Designing a helical minibinder for a sigma 54 modulation protein

A surface that mixes hydrophobic and charged side chains asks a binder to cover the former without stranding the latter. The site on the sigma 54 modulation protein / S30EA ribosomal protein from Planctomycetia posed this problem, with leucines and a phenylalanine lying among arginines and acidic residues. The binder, a 65-residue miniprotein, met it with two helices. All structures and outcomes here were computed from modelled interfaces, not measured.

Target sequence: MSISITDRGGLLSNQLRQLAERRLLFALSRFDSRIVGIDLVVTDENGPRGGIDKACRLSVYLRHANDVVISDKDADIAVCITRAAERAGRAVSRTIERSRSFDRLRPVLVESNTESSIADD

Starting binder sequence: NEEKEREYEEILRLYRILQKMYKEYVERRKIATSDEEKEEVEEKIKQLYEELQYMEELLKELEKQ

Folding the sequences together gives this model.
Amino acid sequence: MSISITDRGGLLSNQLRQLAERRLLFALSRFDSRIVGIDLVVTDENGPRGGIDKACRLSVYLRHANDVVISDKDADIAVCITRAAERAGRAVSRTIERSRSFDRLRPVLVESNTESSIADD
Amino acid sequence: NEEKEREYEEILRLYRILQKMYKEYVERRKIATSDEEKEEVEEKIKQLYEELQYMEELLKELEKQ
Repeated sequence: MSISITDRGGLLSNQLRQLAERRLLFALSRFDSRIVGIDLVVTDENGPRGGIDKACRLSVYLRHANDVVISDKDADIAVCITRAAERAGRAVSRTIERSRSFDRLRPVLVESNTESSIADD
Repeated sequence: NEEKEREYEEILRLYRILQKMYKEYVERRKIATSDEEKEEVEEKIKQLYEELQYMEELLKELEKQ
């Protein structure tokens, strides 16, 4: 599982970058066999005004399933990253479960034309 | 110096976010009803506890500098 962190605003000290990686691993490492890659981008969108101006975009690229993309904003980049990682973990879990149900049904549906298989969802 | 103080404050803020998450999961454990929910909550509590210990040691190290 590869992790790429792009810091476009100089928001991440060395320690905060390491902690961000730990947050991503904690949320996503149990899905390692299903993940192609993880990409986190952080930016400072409207810094001169203050307020909620730090943004993160977290992309999780999955094997045999749709990618998961989470965007979040906060005044504090650590909050932004932590919340995005937790949301991503839940979204990846749901996406993998949906993919497993679809794969189980696909061979049968393609061959048999059944309409009742959706009840298992 | 000021750079070290900023780094410490950023890490402390993250530590407090994780403390809040930990407390929220402990409360969920008290009211969890299904075996699946109980198992999920216990795993999250364990992971957060370990991370909080790691961050406590990191904060101690930064205070000595």

Each step made replacements in the binder and was compared with the working design, the best so far.

The first step was L18V/E51M. L18 had packed against the target's R23, while E51 formed salt bridges with both R22 and R23. Predicted affinity fell sharply, and no reliable binding pose emerged. Methionine cannot pair with arginine and valine has less reach than leucine, so either replacement could have been responsible.

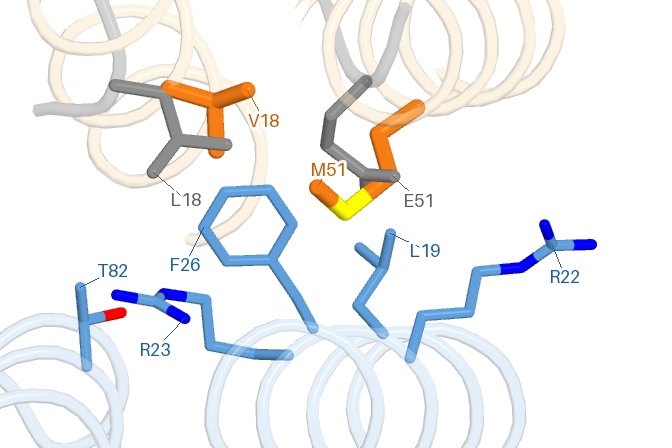
The E51M/L18V replacements near target L19, R22, R23 and F26, with old side chains gray, new ones orange and target residues blue. Dashes in these pictures mark polar contacts in a single prediction; the discussion ignores those that don't recur across predictions.

In E7A/Q47M, the outgoing glutamate had rested on the target's Q15 and the glutamine on its F26. The pair was predicted to destabilize the complex greatly, leaving its geometry uncertain. Methionine often suits an aromatic neighbor, so the contacts offered no clear explanation.

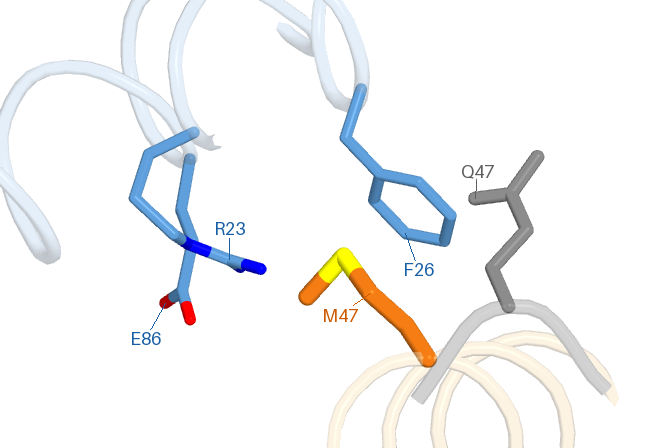
Q47M beside target R23, F26 and E86.

L18I/E51K/Y54R altered the residues facing the target's arginine pair, including Y54, which lay against R22. This was predicted to be very damaging, and no convincing pose was found. Adding positive charges opposite R22 and R23 probably turned attraction into repulsion.

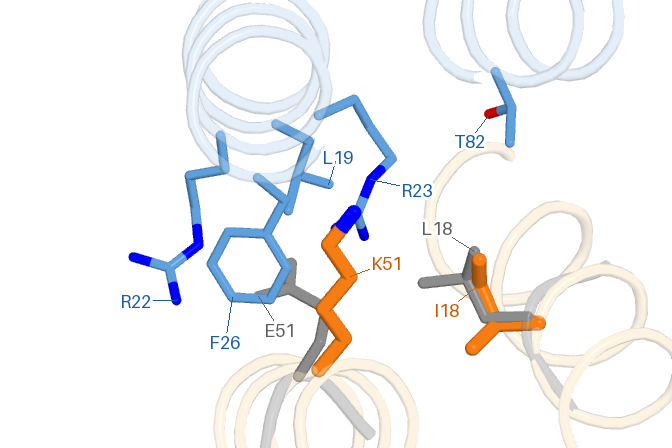
E51K/L18I, overlaid on the earlier pose, near target R22 and R23.

Next, L14I/Q47I/E51Q changed residues that touched the target's L19, F26 and arginine pair, respectively. Predicted affinity fell steeply, without a dependable pose. Glutamine resembles glutamate but lacks its charge, a plausible cost, although the isoleucines may also have fitted poorly.

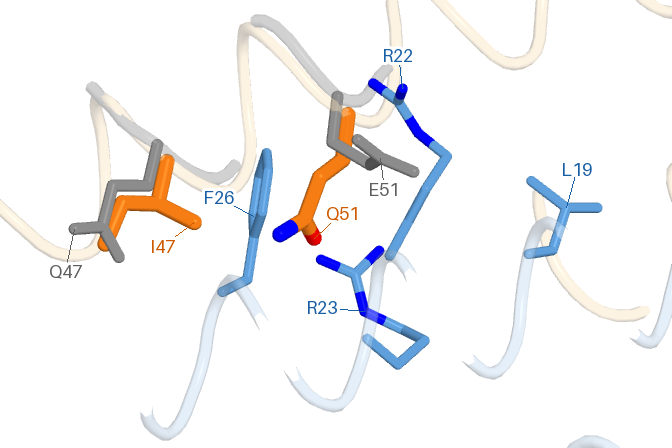
E51Q/Q47I, overlaid on the earlier pose, near target R22, R23 and F26.

R16K/Y54L exchanged an arginine with no lasting target contact and the tyrosine lying on the target's R22. It was predicted to boost binding greatly and became the working design. Neither new residue held a steady contact, but the binder shifted. Its L14 moved from the target's L19 to L16, and its Y25 gained contacts with F26 and E86. A smaller residue at position 54 may have allowed this reseating, though its effect was not separated from that of R16K.

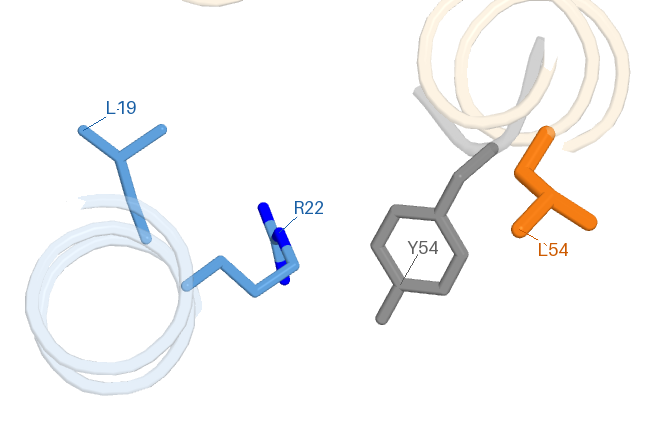
Y54L near target L19 and R22.

L18E/Y25F followed. L18 now only grazed the target's R23, while Y25 packed on F26 and E86 and hydrogen-bonded to the latter. The step was predicted to diminish binding severely, and the pose became indeterminate. Phenylalanine lacks tyrosine's hydroxyl, and a charge at position 18 may have been costly near the hydrophobic patch.

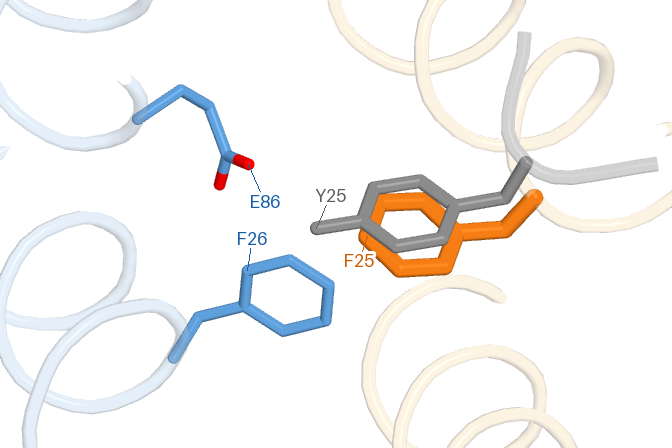
Y25F beside target F26 and E86.

Y25V/L58Y replaced the same tyrosine along with a leucine that brushed the target's Q15. A large fall in predicted affinity resulted. Neither new side chain kept a steady contact, and in a shifted pose the binder's I17 left the target's V79 and T82, while its M21 left F26. Valine was probably too short to stand in for the ring.

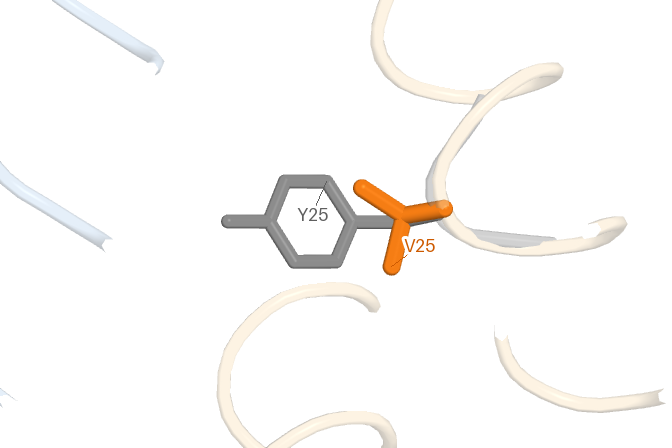
Y25V, with the old binder overlaid on the new pose and no target residue close enough to draw.

L18D/K44L removed the light touch on the target's R23 and a lysine that packed on F26 close to the like-charged R30. It was predicted to be highly damaging, with no trustworthy pose. Any relief of repulsion was apparently outweighed, perhaps by the cost of aspartate, a poor helix former, at position 18.

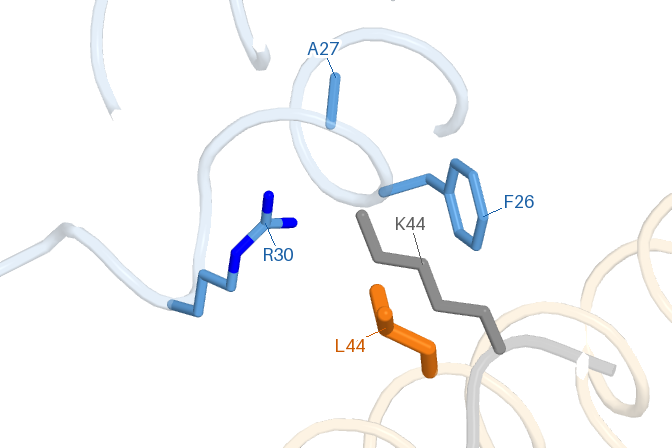
K44L near target F26, A27 and R30.

Before L14G/E40Y, the leucine had packed on the target's L16 and the glutamate had formed a salt bridge with R30. The replacements were predicted to destabilize the complex strongly, and no clear arrangement remained. Glycine offers no side chain for packing and loosens helices, while tyrosine cannot supply the lost charge.

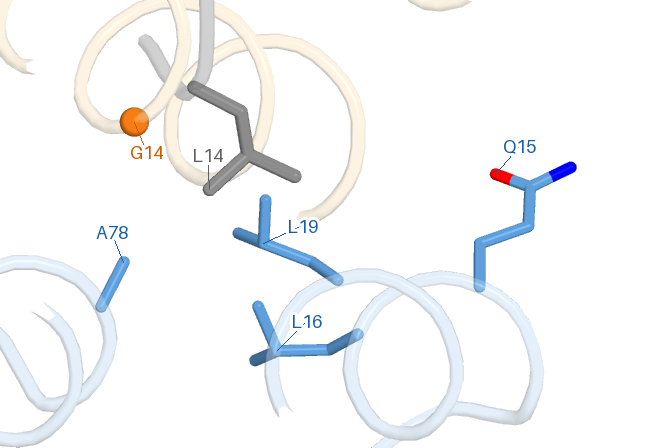
L14G near target Q15, L16, L19 and A78.

E7A/L14F/E51D changed a faint contact with the target's Q15, the packing on L16 and the salt bridges to R22 and R23. Predicted affinity fell markedly. Yet F14 reached the target's L16, L19, R23 and A78, and D51 kept its salt bridges. Elsewhere, the binder's E10 lost a hydrogen bond to the target's S13, and its Y25 parted from E86. These losses may have offset the broader packing.

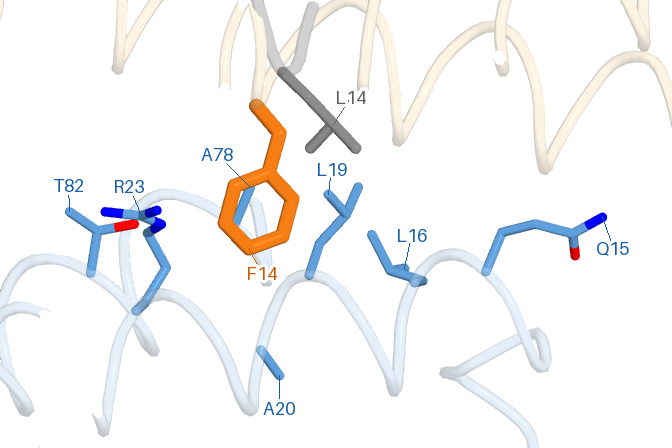
L14F among target L16, L19, R23 and A78.

L14I/Q47R/E51D again concerned residues touching the target's L16, F26 and arginine pair. The combination was predicted to diminish binding greatly and gave no credible pose. Since aspartate had already preserved the salt bridges, the likelier causes were branched isoleucine or an added positive charge near an arginine-rich surface.

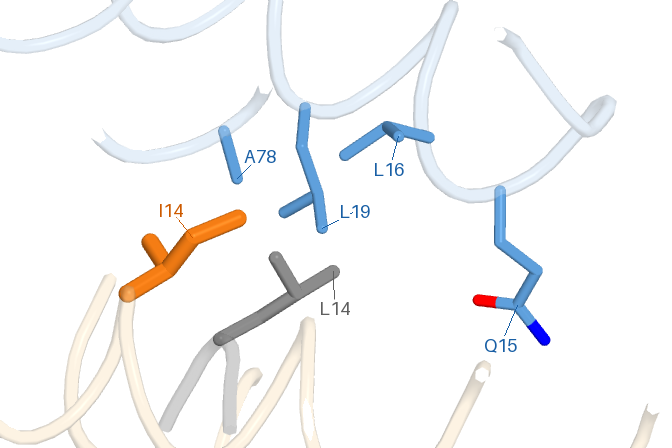
L14I near target Q15, L16, L19 and A78.

With L18F/K44N, the leucine at the edge of the target's R23 and the lysine on F26 were exchanged. This was predicted to be severely damaging, and the binder could not be placed reliably. A ring may have crowded position 18, and asparagine lacks the long aliphatic stem that lysine can lay against F26.

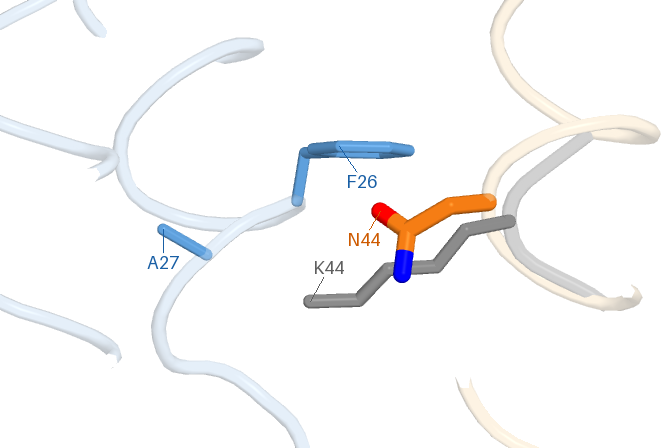
K44N, overlaid on the earlier pose, near target F26 and A27.

L18I/Y25E/E40D involved the binder's contacts with the target's R23, with F26 and E86, and with R30, respectively. Predicted affinity fell a long way. I18 packed on the target's L19 and D40 retained the salt bridge, but E25 made no lasting contact. Losing the ring and placing an acid near E86 seemed the likeliest liabilities.

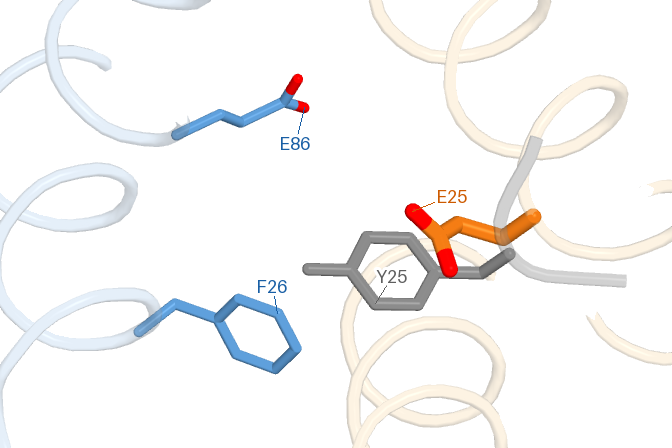
Y25E near target F26 and E86.

L14F/E51D/L58F replaced the residues that packed on the target's L16, paired with its arginines and skimmed its Q15. The step was predicted to stabilize the complex and was carried forward. In a shifted pose, F14 spanned the target's L16, L19, R23 and A78, D51 kept its salt bridges, and F58 covered Q15 and L19. The binder's E7 gained a hydrogen bond to the target's S13, while Y25 lost its bond to E86. E7A/L14F/E51D had fared far worse, so keeping E7, adding F58, or both apparently made the difference.

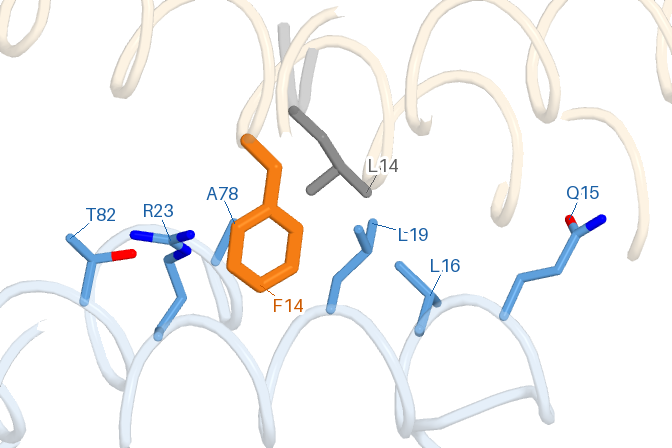
L14F near target Q15, L16, L19, R23 and A78.

E10A/F14L/L18R removed a glutamate that packed on the target's L16 and I77 near the like-charged D76, the newly installed ring, and the leucine on R23. It was predicted to destabilize the complex profoundly, leaving no well-defined pose. Smaller side chains probably uncovered the hydrophobic patch, while the new arginine may have repelled R23.

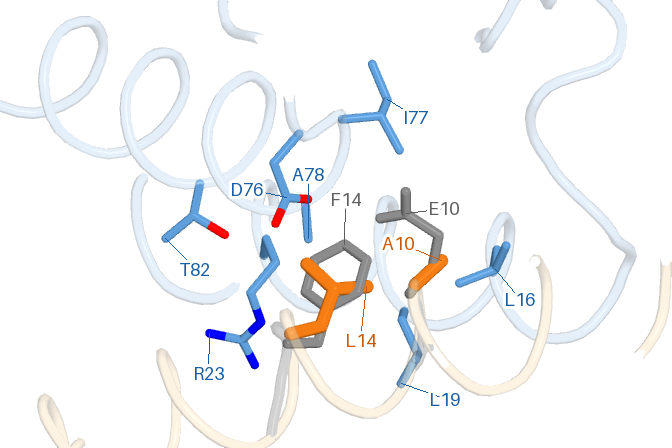
F14L/E10A, overlaid on the earlier pose, near target L16, L19, D76 and I77.

In R13S/M55S, the arginine had packed on the target's D76 and A78, forming a salt bridge with D76, and the methionine had lain on L19. The pair was predicted to be advantageous and was kept. The binder's S13 hydrogen-bonded to D76, S55 scarcely reached L19, and E61 gained a hydrogen bond to Q15. Its E10 no longer sat close to D76, although E40 lost its salt bridge to R30. Shorter side chains may have eased the fit, but neither replacement could be credited alone.

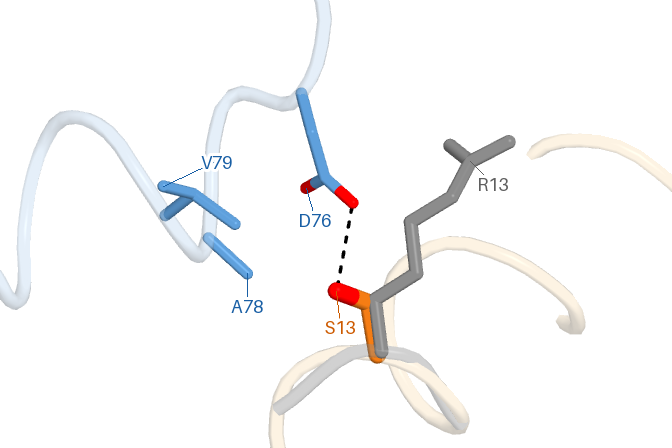
R13S near target D76, A78 and V79.

The best design overall thus carried R13S/L14F/R16K/E51D/Y54L/M55S/L58F. Its interface was modelled with confidence, and its predicted affinity was far above that of the start.

Final binder sequence: NEEKEREYEEILSFYKILQKMYKEYVERRKIATSDEEKEEVEEKIKQLYEDLQLSEEFLKELEKQ

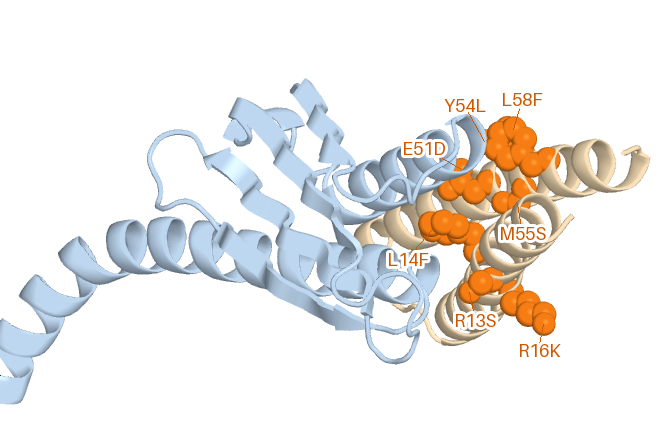
The final complex, with the target pale blue, the binder pale orange and side chains that differ from the start as orange spheres.

The predictions favored hydrophobic cover for the target's L16, L19, A78 and V79, supplied jointly by the binder's I11, F14, I17 and F58. They favored an acid at binder position 51 opposite R22 and R23, with leucines at 54 and 18 against those arginines. The target's F26 was best surrounded by the binder's M21, Y25, K44, Q47 and L48. At the rim, binder E7, S13 and E61 provided hydrogen bonds to target S13, D76 and Q15, respectively.

The predictions argued against neutralizing or reversing the charge at binder position 51, adding positive charge near the target's arginines, shrinking position 14, or replacing L18, Y25, K44 or Q47. Because replacements always came in groups, these preferences were inferences from combinations rather than verdicts on single residues.